# Antibody substitutions against a Methylobacterium DUF4376 protein

The surface covered by the binder combined short strands, acidic and proline-bearing loops, and the sides of helices, mixing charged groups with nonpolar patches. It belonged to a DUF4376 domain-containing protein from an unclassified Methylobacterium, and the binder was an antibody Fv. Every structure and binding outcome described here was computed, not measured.

Target sequence: MAYAYEAHLAAEAGGTTWDGWAVAVNERALTRTLSEVTATLLDARKDSDPWTFADGVDRPLTNDRLKVLSLQIRRHIGVCLAVYNQVAAGIGAGAITTAEVDGAFADVDAIVLKAAS

Starting heavy and light chains: VH: DVQLQESGPSLVKPSQTLSLTCSVTGDSIARHLSSWIRKFPGNRLEYMGYVGSQGYTYYNPSLKSRISITRDTSKNQYYLDLNSVTTEDTATYYCANGQLAYWGQGTLVTVSA VL: DIVLTQSPATLSVTPGNSVSLSCRASQSIRNFLHWYQQKSHESPRLLIKYASTRESGIPSRFRGRGRGTRFRLSINSVETEDFGMYFCQQELGENPTFGGGTKLEIK

Co-folded model of the target and the binder:
């Protein structure tokens, strides 16, 4: 249980790759994402406004692309949770090892990106 | 080491659909924004559009009634369809990633009767 | 559309000399400008991103500067491999546009 919970937190915090850019998934990044999406809804964000990616570099990110990015962040979080729930159920049944936990969380990127095809 | 390679016909008749394939190796197209660019005679470059995350597309407004960009992540390929071509669509067509750092070799498509 | 105007259209230089290429934008694009080289029968090659950052593997003789509407690419001590076409490209918004190009040729 403790091992699986730590693997869940590590997978979530590992972030996601969106359109070739590494995107952070931590409390600061989520707060900034919410703020910028809210600004978009209030017609206060311009398509020329930059976004800071996980490498610390500011790049242009249009409002439509910001909305797509925010949905992938949400999906990443949801997939990490779904994998954790499966793994936790398996541990409760005595059915899986720490290696199997690691393997399950290694699949997160593939699951997140498959829906984007 | 990402590599991109265009394929498709080199000659298309006016009013037909130009269809090209970009085959990608070295990384999954699901991780990248997948772009098409063309270069006209006279060295003018035009960004045509992309397909990216969640299957979202962007098309150059000058083309958006005629263009479709799609992908198949299981084959690691993405596609350009340009409908109702004219001789003004004669160009070298490139596929490239979203940062435009990796480009295919280009394929010349001539539109001629 | 944001129009990028490159000048001169052609630039003749003796190897060993230095040159500067100009790109002017029709409106401010901040530092969201990129430079490409294209040699005959080759694909475009990214040289400089975000006005001044060299792409990995690009020789230090290539330097970019500028912000807003005026940008320059400098090539110090031009080598024979540097001859070809140079394009600027803007990335403000969804509709990237390219300049008309500058041909760098041997004098």
């Amino acid at each position: 249980m403790a091992y699986a919970y730590e693997a869940h937190l590590a997978a979530e915090a590992g972030g996601t790759t969106w359109d070739g850019w590494a995107v952070a998934v931590n409390e600061r990044a989520l707060t900034r994402t919410l703020s910028e999406v809210t600004a978009t809804l209030l017609d206060a964000r311009k398509d020329s406004d930059p976004w800071t990616f996980a490498d610390g570099v500011d790049r242009p990110l249009t409002n439509d692309r910001l909305k797509v990015l925010s949905l992938q962040i949400r999906r990443h979080i949801g997939v990490c949770l779904a994998v954790y729930n499966q793994v936790a159920a398996g541990i409760g049944a005595g059915a899986i090892t720490t290696a199997e936990v690691d393997g399950a969380f290694a699949d997160v990127d593939a699951i997140v990106l498959k829906a984007a095809s | 080491d990402v590599q991109l390679q265009e394929s498709g016909p080199s000659l298309v008749k006016p009013s037909q659909t130009l269809s090209l394939t970009c085959s990608v190796t070295g990384d999954s197209i699901a991780r990248h924004l997948s772009s098409w660019i063309r270069k006209f005679p006279g060295n003018r470059l035009e960004y045509m559009g992309y397909v990216g995350s969640q299957g979202y597309t962007y098309y150059n407004p000058s083309l958006k009634s005629r263009i479709s960009i799609t992908r198949d992540t299981s084959k690691n390929q993405y596609y350009l369809d340009l409908n109702s071509v004219t001789t003004e669509d004669t160009a070298t067509y490139y596929c490239a990633n979203g940062q435009l750092a990796y480009w295919g070799q280009g394929t010349l498509v001539t539109v001629s009767a | 559309d944001i129009v990028l105007t490159q000048s001169p259209a052609t630039l003749s230089v003796t190897p060993g000399n230095s040159v500067s290429l100009s790109c002017r934008a029709s409106q401010s694009i901040r530092n969201f400008l990129h430079w490409y080289q294209q040699k005959s029968h080759e694909s475009p090659r990214l040289l400089i991103k975000y006005a001044s950052t060299r792409e990995s593997g690009i020789p230090s003789r290539f330097r970019g500067r500028g912000r807003g509407t005026r940008f320059r690419l400098s090539i110090n001590s031009v080598e024979t491999e540097d001859f070809g076409m140079y394009f600027c490209q803007q990335e403000l918004g969804e509709n990237p546009t390219f300049g008309g190009g500058t041909k760098l040729e041997i004098k």

Residues were numbered sequentially along each chain, not by an antibody numbering scheme. Binder residues are marked heavy or light.

## 1. Heavy p.Tyr50Trp

Applied to the starting design, heavy p.Tyr50Trp was predicted to disfavor binding strongly. The tyrosine, in CDR-H2, had only grazed target Arg65. The variant could not be placed reliably on the target, so no new contacts explained the loss.

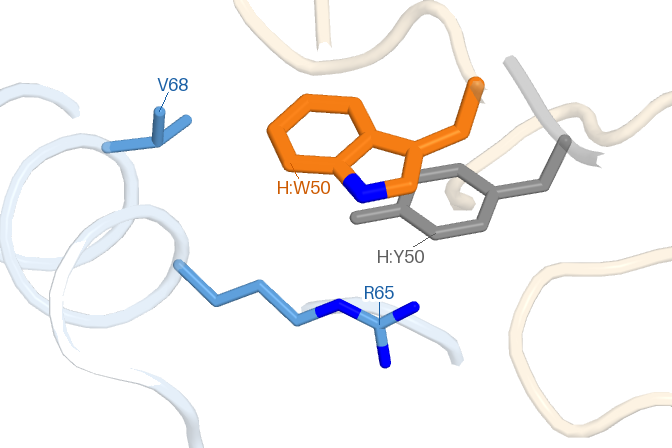
Heavy p.Tyr50Trp beside target Arg65 and Val68, with the old side chain gray, the new one orange and target residues blue. Dashes in these pictures mark polar contacts in a single prediction; a bond that most other predictions lack is treated as absent in the text.

## 2. Heavy p.Tyr50Arg

Heavy p.Tyr50Arg was flagged for a large predicted affinity loss. Its binding geometry was uncertain, although a positive charge replacing a neutral ring near target Arg65 could have caused repulsion.

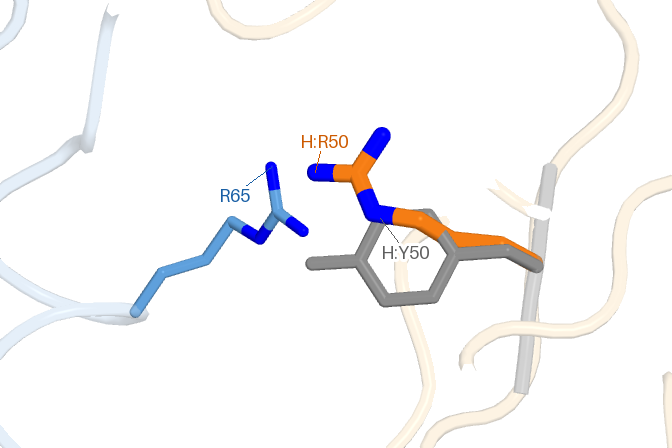
Heavy p.Tyr50Arg overlaid on the earlier design's pose, with target Arg65.

## 3. Heavy p.Leu33Phe

With heavy p.Leu33Phe introduced, the modelled binder became neither appreciably tighter nor weaker. In CDR-H1, leucine had rested against target Asp19. Phenylalanine kept that contact, reached target Trp18 and added a backbone hydrogen bond to Asp19. The larger ring apparently fitted without net benefit, and leucine stayed.

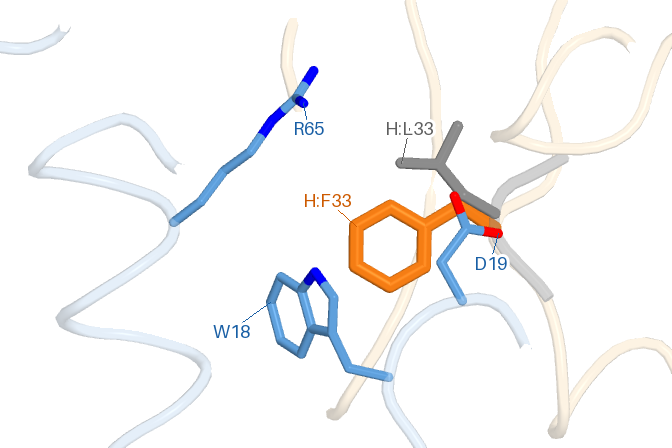
Heavy p.Leu33Phe with target Trp18, Asp19 and Arg65.

## 4. Light p.Phe32His

The light p.Phe32His variant was predicted to bind far more loosely. This CDR-L1 phenylalanine had lain against target Arg59 and Pro60. No dependable pose emerged for histidine, whose smaller, more polar ring may have covered them poorly.

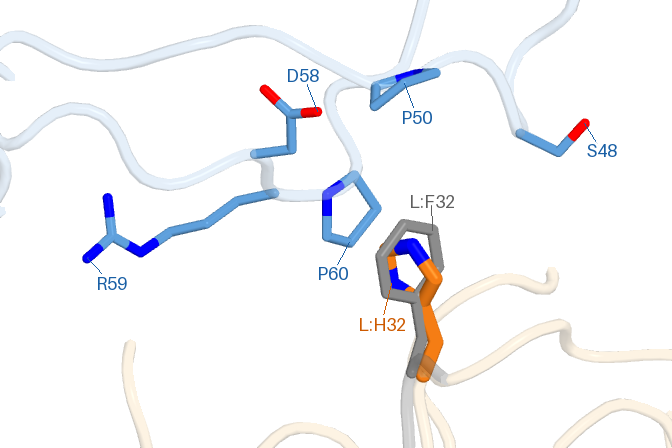
Light p.Phe32His overlaid on the earlier design's pose, with target Asp58, Arg59 and Pro60.

## 5. Heavy p.Arg31Gln

Heavy p.Arg31Gln rendered the binder less potent in the prediction. This CDR-H1 arginine had formed a salt bridge with target Asp109, leaned on Leu113 and hydrogen-bonded to Gly20, backbone to backbone. The variant's placement was unresolved, but neutral glutamine could not supply the salt bridge, a likely cost.

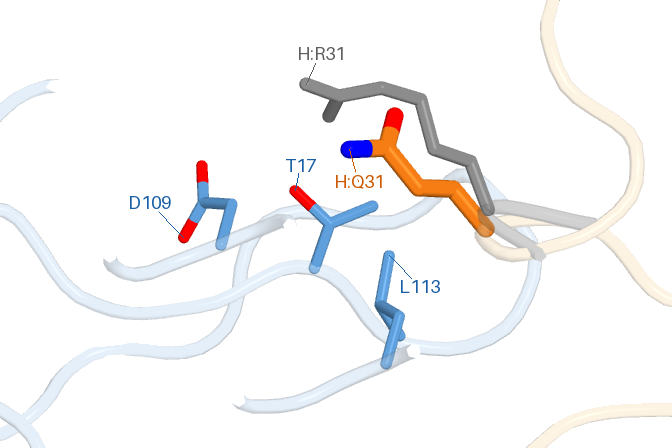
Heavy p.Arg31Gln with target Thr17, Asp109 and Leu113.

## 6. Heavy p.Gly55Thr and light p.Glu91Asp

Incorporating heavy p.Gly55Thr and light p.Glu91Asp reduced predicted affinity. The CDR-H2 glycine had brushed target Ala116, while the CDR-L3 glutamate had contacted target Pro60. Threonine might have constrained its loop, or aspartate fallen short, but the pose was uncertain and neither substitution was tested alone.

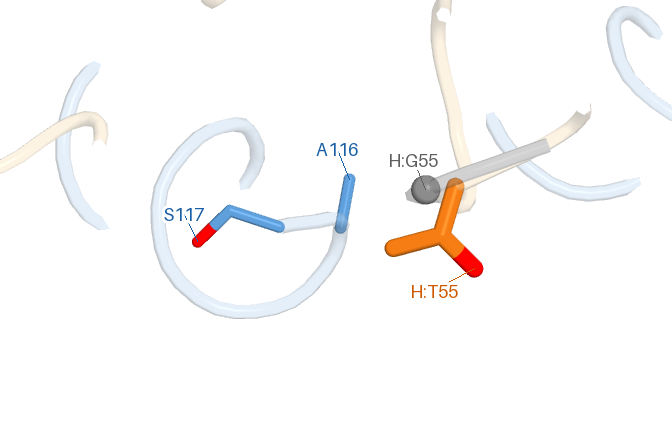
Heavy p.Gly55Thr with target Ala116 and Ser117.

## 7. Heavy p.Ser53Asp

Applied to the running best, still the starting design, heavy p.Ser53Asp strongly disfavored computed binding. This CDR-H2 serine had touched target Trp18 and hydrogen-bonded to Gln72 and, through its backbone, Asp19. The variant had no trustworthy pose; a carboxylate so close to target Asp19 was plausibly repelled.

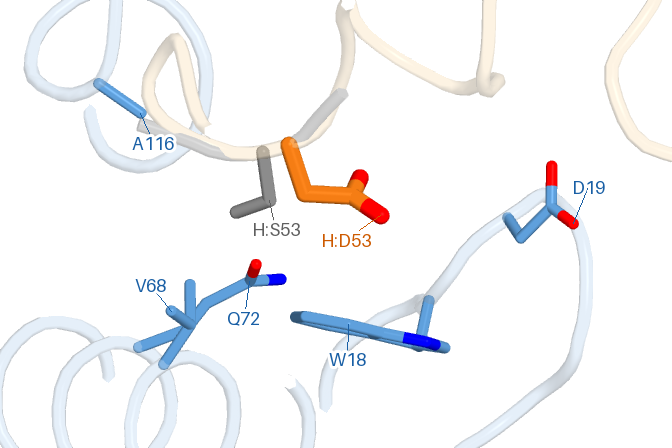
Heavy p.Ser53Asp with target Trp18, Asp19 and Gln72.

## 8. Heavy p.Gly98Asn and light p.Gly93Pro

Heavy p.Gly98Asn with light p.Gly93Pro was flagged for a predicted affinity gain, and the pair entered the running best. In CDR-H3, asparagine just reached target Asp19 and Gly20, where glycine had made no consistent contact. In CDR-L3, proline skimmed target Asp47 and Thr62, as glycine had.

Heavy Ser53 gained hydrogen bonds to the backbone and side chain of target Asp19, while losing its Trp18 and Gln72 contacts. Heavy Gln54 now met target Trp18. Replacing flexible glycines may have steadied the loops, although neither substitution could be credited separately.

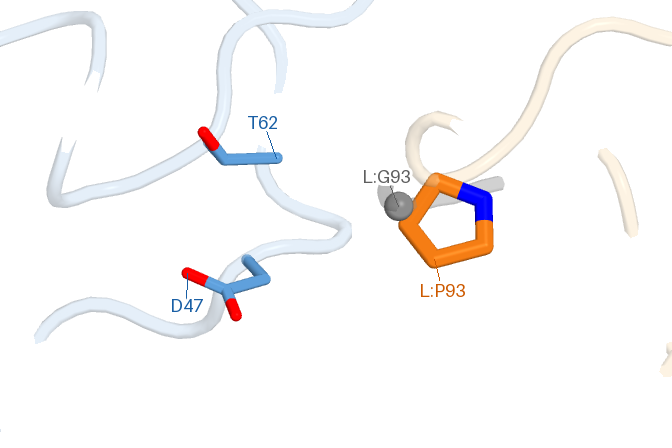
Light p.Gly93Pro with target Asp47 and Thr62.

## 9. Heavy p.Ala30Glu

Once heavy p.Ala30Glu was introduced, predicted binding remained about the same. The longer CDR-H1 side chain lay against target Leu113, which alanine now scarcely reached. Heavy Ser53 regained target Trp18, and heavy Tyr56 met Asp19. These additions brought no evident advantage, and alanine was retained.

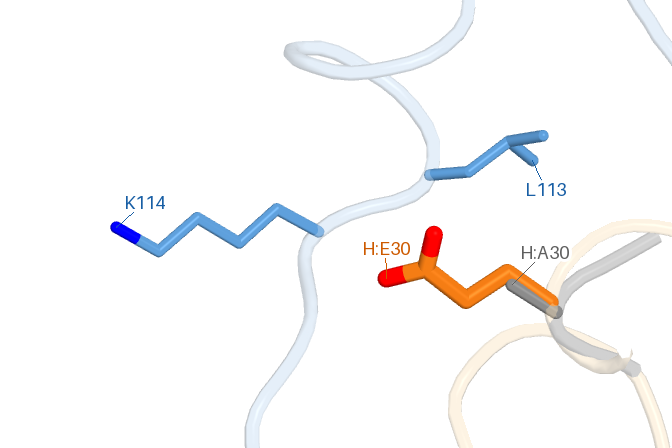
Heavy p.Ala30Glu with target Leu113 and Lys114.

## 10. Light p.Tyr50Arg

The light p.Tyr50Arg variant was expected to bind much like the running best and was not kept. The CDR-L2 tyrosine had covered target Val57 and Arg59, hydrogen-bonding to the latter. Arginine preserved only the Val57 contact and brought positive charge near Arg59. Heavy Gln54 also lost a hydrogen bond to target Arg75.

Gains elsewhere may have compensated: heavy Asn98 hydrogen-bonded to the target Asp19 backbone, light Arg30 formed a salt bridge with target Asp49, and light Glu94 reached target Pro60.

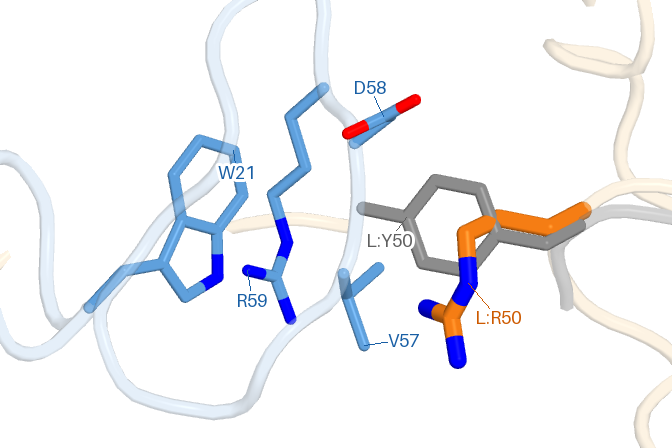
Light p.Tyr50Arg with target Val57, Asp58 and Arg59.

## 11. Heavy p.Tyr50Trp

Heavy p.Tyr50Trp now rendered the modelled binder more potent than the running best and was carried forward. Tyrosine had by this stage both rested against target Arg65 and hydrogen-bonded to it. Tryptophan gave up the bond but kept the packing, offering a broader aromatic face. Light Glu94 gained contacts with target Pro60 and Leu61, although it also approached the like-charged Asp19.

The same substitution had fared very poorly in step 1. Only the pair from step 8 distinguished the two backgrounds, suggesting that tryptophan needed the loop arrangement they provided.

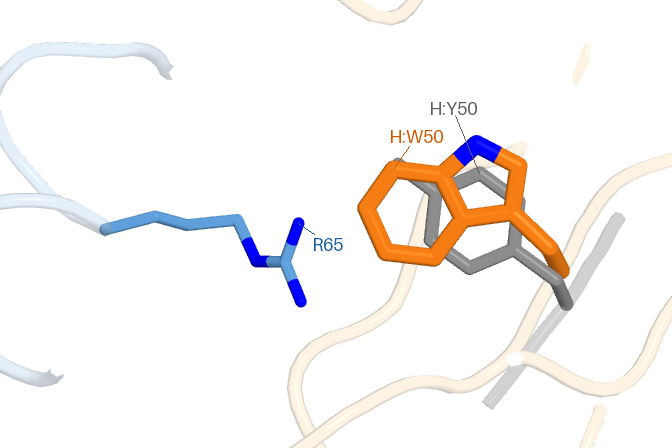
Heavy p.Tyr50Trp with target Arg65.

## 12. Light p.Phe32Tyr

Incorporating light p.Phe32Tyr lowered computed affinity. Phenylalanine now spanned target Asp58, Arg59 and Pro60, whereas tyrosine missed Asp58. Light Pro93 also lost its contact with target Thr62, and light Glu94 its hydrogen bond there. The added hydroxyl may have shifted the light chain's seating.

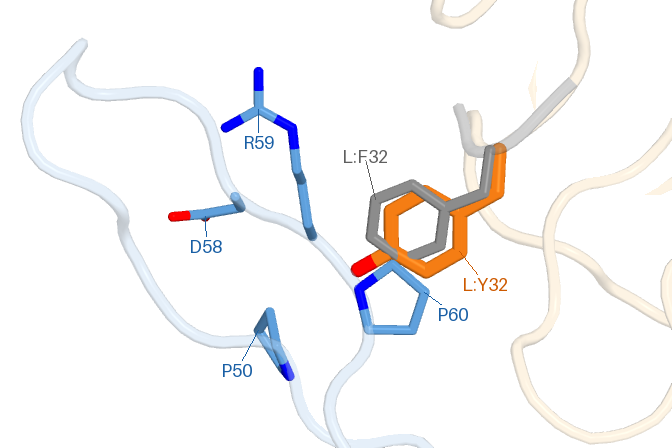
Light p.Phe32Tyr with target Asp58, Arg59 and Pro60.

## 13. Light p.Phe32Ile

Applied to the running best, light p.Phe32Ile was predicted to disfavor binding. Of phenylalanine's partners, isoleucine retained only target Pro60. Light Glu91, Leu92 and Pro93 also lost their packing against target Pro60, Ser48 and Thr62, respectively. A branched hydrophobic group seemed unable to replace the flat ring.

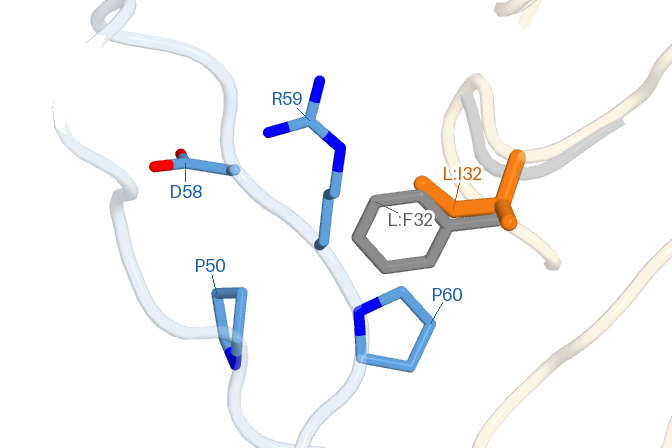
Light p.Phe32Ile with target Asp58, Arg59 and Pro60.

## 14. Heavy p.Gly52Asp and light p.Phe32Leu

Heavy p.Gly52Asp with light p.Phe32Leu was flagged for a large predicted affinity loss. The CDR-H2 glycine had sat at the edge of target Asp19 and Arg65, where aspartate might have crowded or repelled Asp19. Leucine removed the ring covering target Asp58 through Pro60. The complex was poorly defined, and the two effects could not be separated.

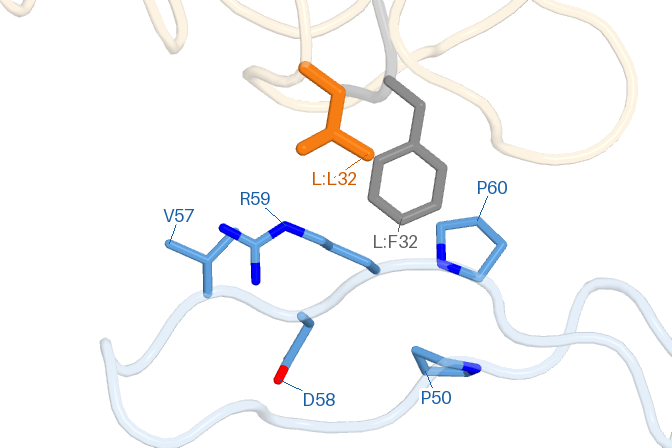
Light p.Phe32Leu with target Asp58, Arg59 and Pro60.

## 15. Heavy p.Gln54Asp

Once heavy p.Gln54Asp was introduced, the binder became tighter in the prediction, and the substitution was kept. In CDR-H2, glutamine had contacted target Trp18, Val68 and Ala116 and hydrogen-bonded to Gln72 and Arg75. Aspartate retained Trp18 and Val68 and formed a salt bridge with Arg65. That pairing apparently outweighed the lost contacts and the nearby negative charge of target Asp19.

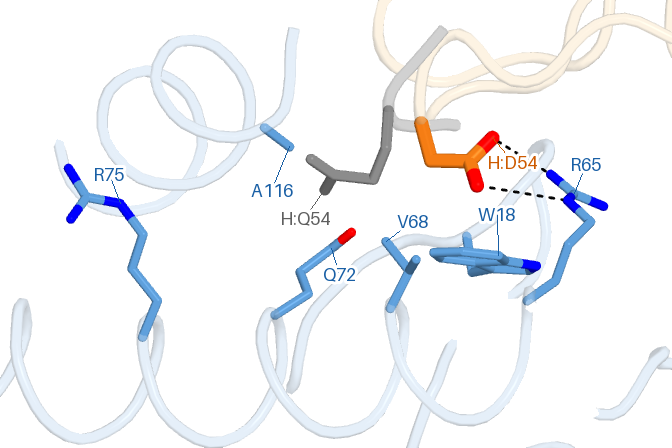
Heavy p.Gln54Asp with target Trp18, Arg65, Val68, Gln72 and Arg75.

## What the predictions favored

The best design combined heavy p.Tyr50Trp, p.Gln54Asp and p.Gly98Asn with light p.Gly93Pro. Its interface was modelled with confidence, and its predicted binding far exceeded that of the start.

Final heavy and light chains: VH: DVQLQESGPSLVKPSQTLSLTCSVTGDSIARHLSSWIRKFPGNRLEYMGWVGSDGYTYYNPSLKSRISITRDTSKNQYYLDLNSVTTEDTATYYCANNQLAYWGQGTLVTVSA VL: DIVLTQSPATLSVTPGNSVSLSCRASQSIRNFLHWYQQKSHESPRLLIKYASTRESGIPSRFRGRGRGTRFRLSINSVETEDFGMYFCQQELPENPTFGGGTKLEIK

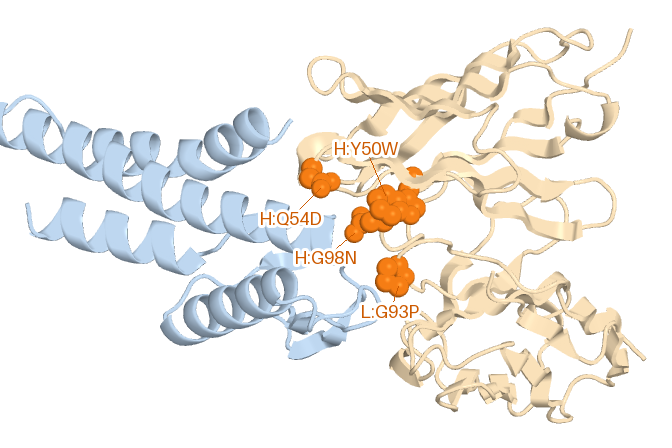
The final complex, with the target pale blue, the binder pale orange and side chains differing from the start as orange spheres.

Around target Asp19, the predictions favored neutral hydrogen-bonding residues, heavy Ser53 and Asn98. Target Asp109 and Leu113 suited the long, positive heavy Arg31. Target Arg65 was best served by an aromatic face and a carboxylate, heavy Trp50 and Asp54, although tryptophan helped only with heavy Asn98 and light Pro93 present. Target Asp58 through Pro60 preferred the flat, nonpolar light Phe32, while light Glu91 through Glu94 covered the adjoining loops.

Heavy positions 30 and 33 and light position 50 tolerated the alternatives tried. The predictions argued against arginine at heavy 50, aspartate at heavy 53, removing the charge at heavy 31, and polar rings or aliphatic side chains at light 32.